Engineer: The target is a glycosyltransferase 2-like domain-containing protein from Thermoproteaceae, possibly just one domain of it: MMVKASVVWLNYNSMRFIDIAIKSLDSFLNLDFDGYELIVVDNTSTDGSFERIKKFIEEKRPSGVRVRVIRNERNLGYAGGMNVGWEARDPDSKYVAFVMDS

The starting nanobody, numbered sequentially along its chain, is: QVQLVESGGGLVQAEGSLRLSCLVSGDTSSVVLMGWYRQAPGKQREFVARIFDDGDTEYADSVRGRFTISKDNSKKTLYLQMGSLQPEDTAVYYCRLLSGRIYWGQGTQVTVSS

Computed backbone of the complex, before any changes:
């Protein structure tokens, strides 16, 4: 599958809003768009939200979109976390969307 | 601080093989991915191959099936095994590491003669 677009979805300590975060993530797993990838970046969450998000993705077992999960070793801030996703994108990707759920 | 030193480049005949190494020094605890890029004279630097910390690998179409990226975490070394080399593979090859910021090596020249 040729990746045309990359969605960078950033998580940081979203347990307070985990139901909303999971709904957001689920929506991006089901986009009606051909040829995209989802890059989930966790900015060193400490509230259990990363574990919940990772478990959700594993249980969802998405087959129509390439999903990559990255955990940063420290909180890099909004711009730093998004930059990790940007740099991890498929080399062929032409478009990038940045999504922060909190 | 992270420093990257490439080695293993040189002159090789077409259809030959080379193995590039990239020695990583410094703090590697937060590495997300490592990779190889190359730049031929007068061209932009282009992606060759990368390996994520979980071992997943990706290749440019032009090298798929001929090149293999690997790493040895105990030696802090990234490798690129290049097989079936062609003159169009001639370039300076650069090691790249992403760990919250980007690090590049100085490059190693690969020259493939016909």
């Amino acid at each position: 599958m040729m990746v045309k677009a990359s969605v960078v979805w950033l998580n940081y300590n979203s347990m307070r809003f985990i139901d909303i975060a999971i709904k957001s993530l689920d929506s991006f797993l089901n986009l009606d768009f051909d040829g995209y990838e989802l890059i989930v970046v966790d900015n060193t969450s400490t509230d259990g939200s990363f574990e919940r998000i990772k478990k959700f993705i594993e249980e969802k077992r998405p087959s129509g979109v390439r999903v990559r999960v990255i955990r940063n070793e420290r909180n890099l801030g909004y711009a730093g976390g998004m930059n990790v996703g940007w740099e991890a994108r498929d080399p062929d990707s032409k478009y990038v969307a940045f999504v922060m759920d909190s | 601080q992270v420093q990257l030193v490439e080695s293993g480049g040189g002159l090789v005949q077409a259809e030959g093989s080379l193995r590039l190494s990239c020695l990583v020094s410094g703090d590697t605890s937060s590495v997300v991915l490592m990779g190889w890029y190359r730049q031929a004279p007068g061209k932009q630097r282009e992606f060759v191959a990368r390996i994520f910390d979980d071992g997943d690998t990706e290749y440019a179409d032009s090298v798929r099936g001929r090149f293999t990226i690997s790493k040895d975490n105990s030696k802090k070394t990234l490798y690129l095994q290049m097989g079936s080399l062609q003159p169009e593979d001639t370039a300076v090859y650069y090691c790249r590491l992403l760990s919250g910021r980007i690090y590049w090596g100085q490059g190693t020249q690969v020259t493939v003669s016909s």

Analyst: Every structure and outcome here is a computational prediction, not a measurement.

Engineer: The first design changes binder CDR3, where Arg96 forms a salt bridge with the target's helical Glu87 and Leu98 rests against that same residue. What happens to binding with R96K and L98D?

Analyst: Binding probably deteriorates, so the starting design remains the current lead. The variant has no reliable pose. Aspartate would put a negative charge near Glu87, and lysine may bridge less well than arginine, but the two effects can't be separated.

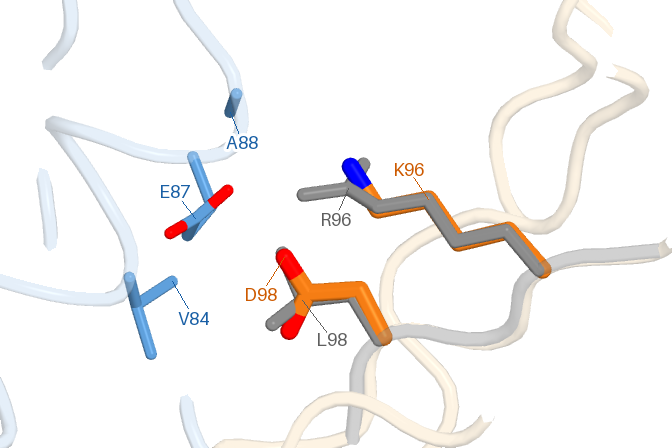
R96K and L98D laid onto the earlier pose near target Val84, Glu87 and Ala88, with old side chains gray, new ones orange and target residues blue. The close-ups each come from a single predicted structure, whose polar contacts are dashed; a bond that most other predictions lack is treated as absent in the text.

Engineer: Binder Phe52, in CDR2, lies against Arg68 on a target strand. How would F52Y change engagement?

Analyst: It is predicted to weaken engagement, and is dropped. The model can't place this variant with confidence. Tyrosine adds only a hydroxyl, so perhaps that polar tip is poorly accommodated.

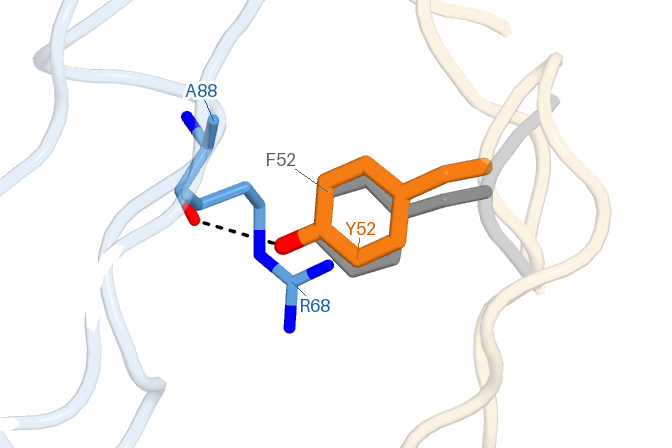
F52Y with target Arg68 and Ala88.

Engineer: Binder Ser30, in CDR1, touches target Glu73. Arg50, in CDR2, hydrogen-bonds to the backbone of target Ala88 and Arg89 and contacts Pro91, though it sits near the like-charged Arg66. Could S30T with R50K give a tighter hold?

Analyst: No, the prediction is a looser hold, and neither is kept. The pose becomes uncertain. Lysine retains the charge but lacks arginine's broad hydrogen-bonding head, which could matter, although threonine may also contribute.

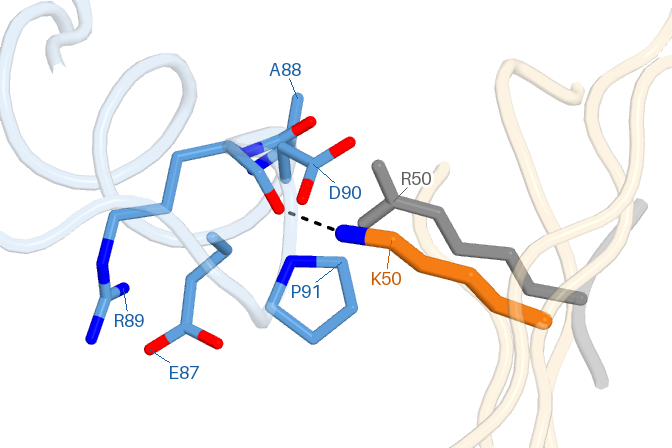
R50K with target Glu87, Ala88, Arg89, Asp90 and Pro91.

Engineer: Back to binder Phe52, against target Arg68. Would F52W make the binder better?

Analyst: Probably, yes, and this becomes the current lead. Trp52 still lies against Arg68. Elsewhere, binder Arg96 gains a hydrogen bond to the Glu87 backbone, and Leu98 reaches target Ala88. A broad aromatic face suits an arginine neighbor, and may seat the binder better without needing tyrosine's hydroxyl.

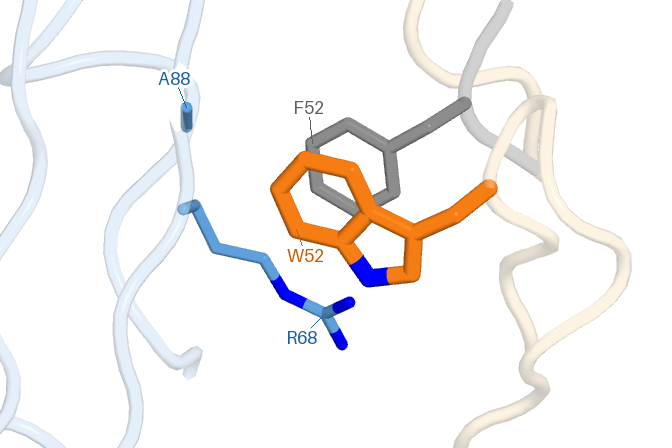
F52W with target Arg68 and Ala88.

Engineer: Binder Val32, in CDR1, makes a hydrophobic contact with Ile70 on a target strand. Does V32A hurt binding?

Analyst: No, predicted binding is essentially unchanged, and the current lead keeps valine. Alanine still touches Ile70, so a methyl group seems sufficient in this setting.

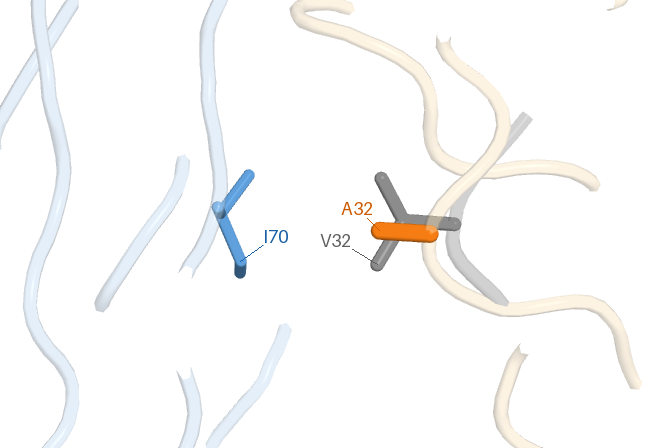
V32A with target Ile70.

Engineer: Now V32A comes with W52L, changing the binder residues that meet target Ile70 and Arg68. Is that variant predicted to be the better binder?

Analyst: No, it is predicted to be far worse, and is discarded. No dependable pose emerges. V32A alone is tolerated on this same lead, which points to losing the aromatic ring at 52, either by itself or combined with the smaller residue at 32.

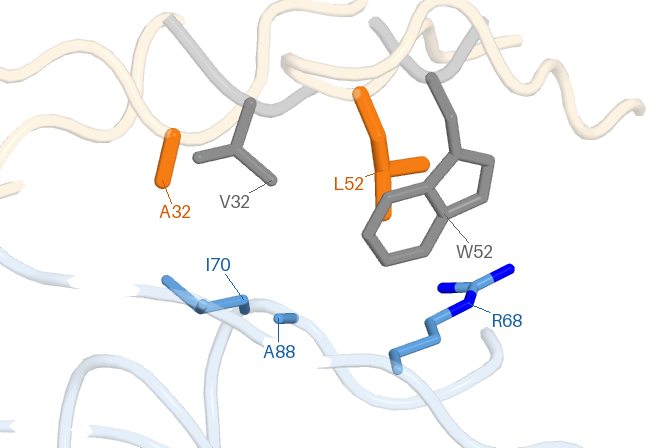
W52L and V32A with target Arg68, Ile70 and Ala88.

Engineer: In the current lead, binder Leu98 sits against Val84 and Ala88 on the target helix. What happens to binding with L98V?

Analyst: Binding probably deteriorates, so leucine stays. The model is unsure where this variant docks. Valine is hydrophobic too, but shorter and branched nearer the backbone, so it may fail to reach that nonpolar patch.

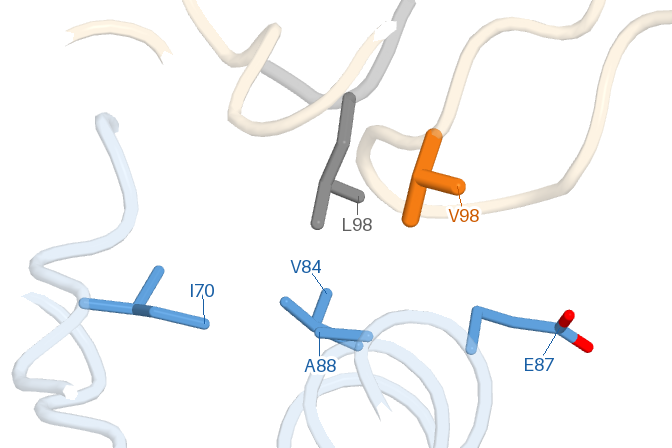
L98V with target Ile70, Val84, Glu87 and Ala88.

Engineer: Binder Ser30 contacts Glu73 in a target loop, while Ser99, in CDR3, only grazes it. How would S30F with S99L change engagement?

Analyst: It is predicted to strengthen engagement greatly, and the current lead takes both mutations. Phe30 rests on Glu73, while Leu99 still only brushes it. The ring may cover more of the loop than serine can, and leucine might support the binder's own loops, but neither mutation can be credited individually.

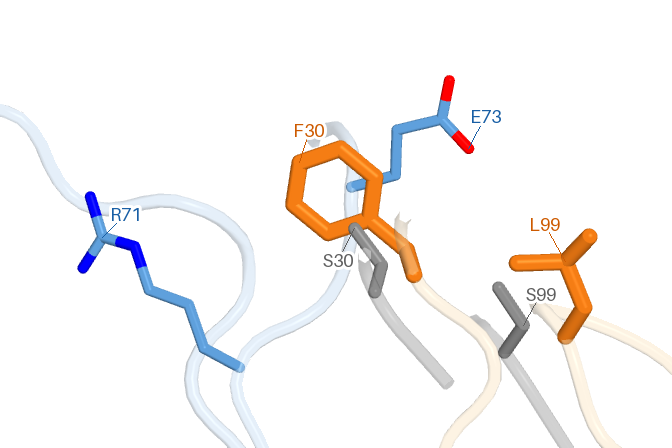
S30F and S99L with target Arg71 and Glu73.

Engineer: With those in place, binder Val32 still meets target Ile70. Could V32A give a tighter hold here?

Analyst: No, a much looser hold is predicted, and valine stays. Ala32 still touches Ile70, and binder Leu98 even gains contact with target Val84, so the contacts don't explain the drop. A mutation tolerated earlier appears costly once positions 30 and 99 change.

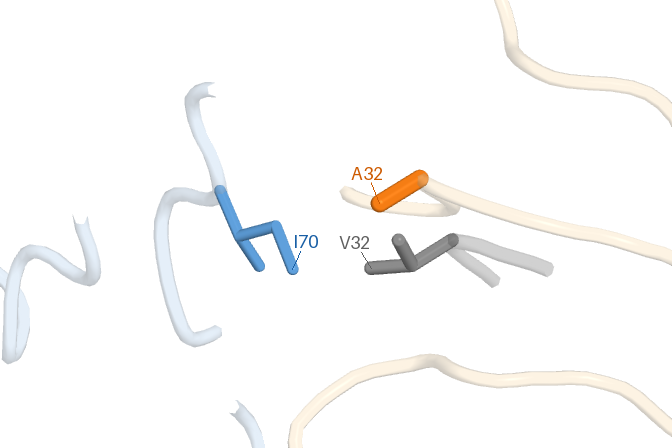
V32A with target Ile70.

Engineer: Binder Leu33, in CDR1, leans on target Ala88. Would L33Y make the binder better?

Analyst: Probably, yes, and it joins the current lead. Tyr33 hydrogen-bonds to the backbone of target Glu87, and binder Phe30 picks up target Asn72. Meanwhile, binder Trp52 loses a contact with Ile70, and Arg96 loses its bond to the Glu87 backbone. Tyrosine seems to take over that backbone interaction, with its ring holding the hydroxyl within reach of the helix.

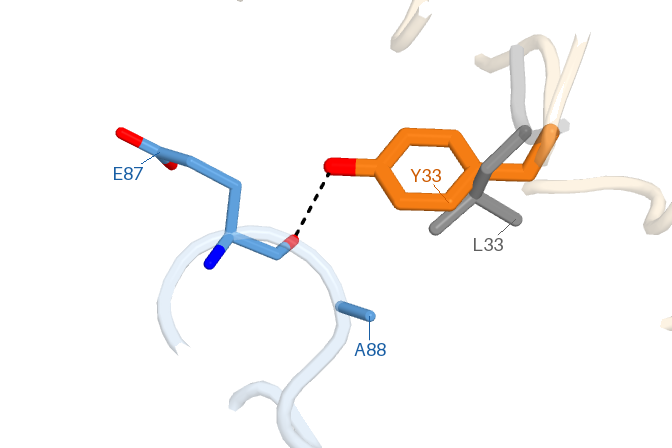
L33Y with target Glu87 and Ala88.

Engineer: Binder Thr57, in CDR2, has no consistent contact with the target. Does T57I hurt binding?

Analyst: No, computed binding is essentially unchanged, and the mutation isn't adopted. Isoleucine makes no lasting contact either, so its extra hydrophobic surface presumably has nothing on the target to cover.

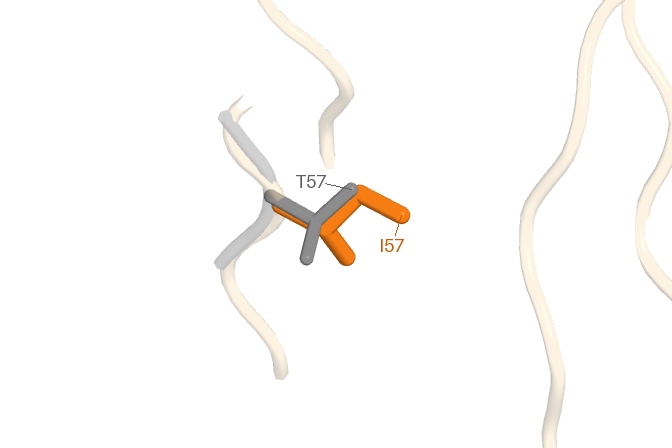
T57I, with no target residue close enough to be drawn.

Engineer: Binder Ile102, in CDR3, rests against target Glu87. Is the I102V variant predicted to be the better binder?

Analyst: No, it is predicted to be comparable, so the current lead keeps isoleucine. Valine preserves the Glu87 contact, suggesting that isoleucine's extra carbon adds little.

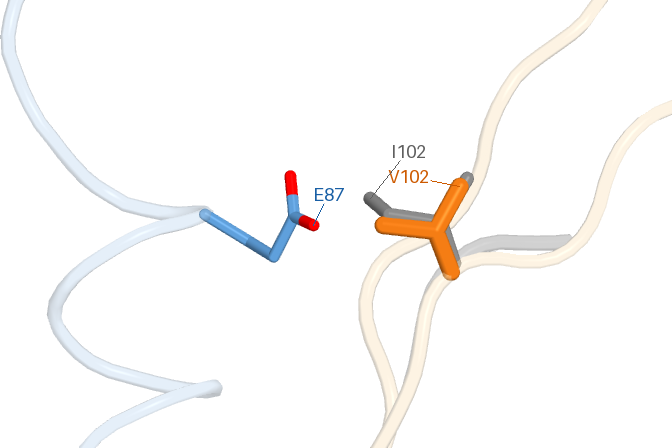
I102V with target Glu87.

Engineer: Binder Val32 now has Tyr33 beside it and still contacts target Ile70. What happens to binding with V32A?

Analyst: Binding probably deteriorates sharply, and valine is retained. This time there is no trustworthy pose. Both leads carrying Phe30 and Leu99 are sensitive to this mutation, so valine's bulk may help support their loop arrangement, a job that seems unnecessary with serines at those positions.

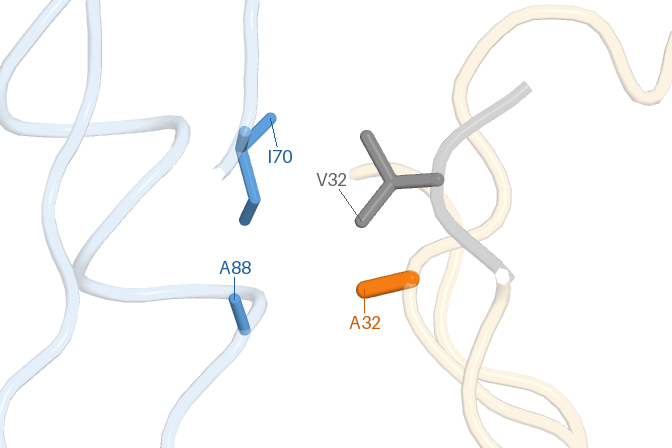
V32A with target Ile70 and Ala88.

Engineer: Binder Phe30 lies across target Asn72 and Glu73. How would F30Y change engagement?

Analyst: It is expected to leave engagement about the same, and phenylalanine stays. Tyr30 touches the same loop residues. The shared ring probably supplies the contact, with the hydroxyl neither helping nor interfering.

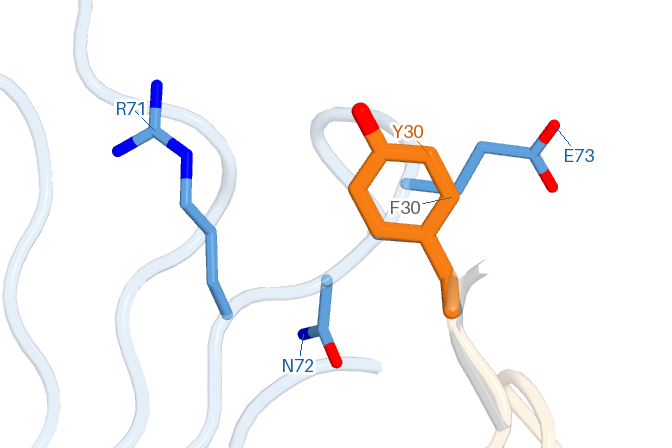
F30Y with target Arg71, Asn72 and Glu73.

Engineer: Binder Arg50 still bonds to the backbone of target Ala88 and Arg89 and touches Pro91, with the positive Arg66 nearby. Could R50I give a tighter hold?

Analyst: No, the predicted hold is much looser, so arginine stays. The variant can't be docked convincingly. Isoleucine removes the like-charge pairing, but its side chain can't donate hydrogen bonds. Those bonds probably outweigh any repulsion, which also fits the poorer prediction for the design containing R50K.

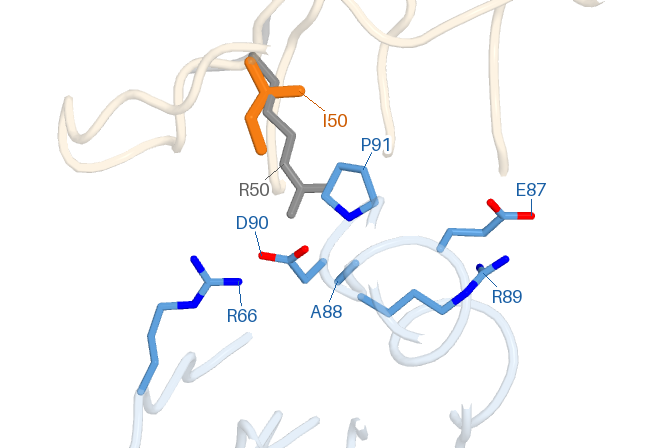
R50I laid onto the earlier pose near target Arg66, Glu87, Ala88, Arg89, Asp90 and Pro91.

Engineer: In the current lead, binder Leu99 makes no persistent target contact. Would L99F make the binder better?

Analyst: Probably not; it looks worse, and leucine is kept. Phe99 does reach target Glu73, so the contacts alone don't account for the result. The ring might crowd a spot that binder Phe30 already covers.

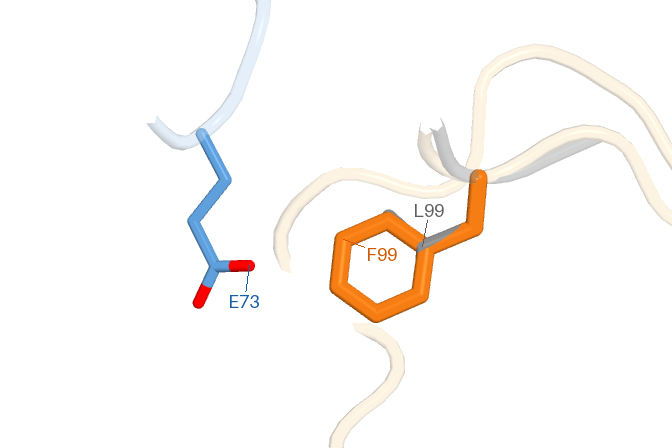
L99F with target Glu73.

Engineer: Binder Tyr33 hydrogen-bonds to the backbone of target Glu87. Does Y33F hurt binding?

Analyst: Yes, it is predicted to hurt binding badly, and tyrosine stays. Phe33 lies against Glu87 and Ala88, but the hydrogen bond is gone. Only the hydroxyl differs, so that bond, more than ring size, likely explains tyrosine's advantage over both leucine and phenylalanine.

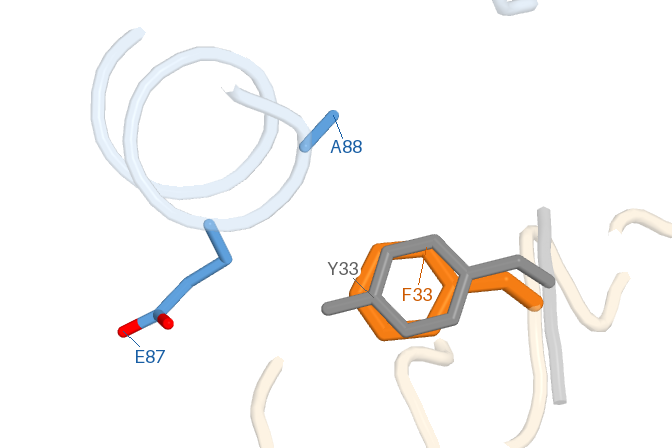
Y33F with target Glu87 and Ala88.

Engineer: Which design comes out best overall?

Analyst: The one carrying S30F, L33Y, F52W and S99L. It is predicted to bind far better than the start, with a confidently modelled interface. Its sequence is: QVQLVESGGGLVQAEGSLRLSCLVSGDTSFVVYMGWYRQAPGKQREFVARIWDDGDTEYADSVRGRFTISKDNSKKTLYLQMGSLQPEDTAVYYCRLLLGRIYWGQGTQVTVSS

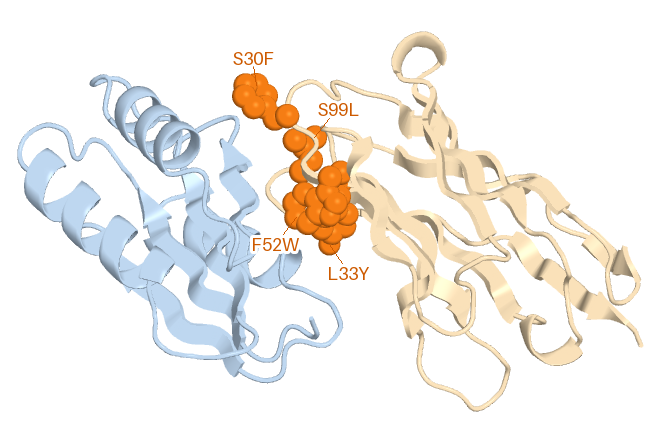
The whole final complex, with the target pale blue, the binder pale orange and side chains that differ from the start as orange spheres.

Engineer: So what does this target want from a binder?

Analyst: The predictions favor hydrogen bonds to the target backbone around the end of its helix: binder Tyr33 to Glu87, and Arg50 to Ala88 and Arg89. Binder Arg96 pairs with the Glu87 charge, while Leu98 covers Glu87 and Ala88. Either isoleucine or valine serves at 102.

At target Arg68, they favor a broad aromatic face, with tryptophan the best option tried at binder position 52. Binder Asp56 and Glu58 form salt bridges to Arg68, Glu58 also pairs with Arg66, and framework Phe47 meets Pro91, though these binder positions go untested. Along target Ile70 to Glu73, the favored arrangement is Val32 with phenylalanine or tyrosine at 30, accompanied by Leu99.

They disfavor removing the hydroxyl at 33, replacing Arg50, shortening Leu98, placing tyrosine at 52 or phenylalanine at 99, and shrinking Val32 once Phe30 and Leu99 are present. An acid at 98 and leucine at 52 also look risky, though each appears only alongside another mutation. An added contact doesn't guarantee better predicted binding, and a mutation tolerated in one lead needs checking again in the next.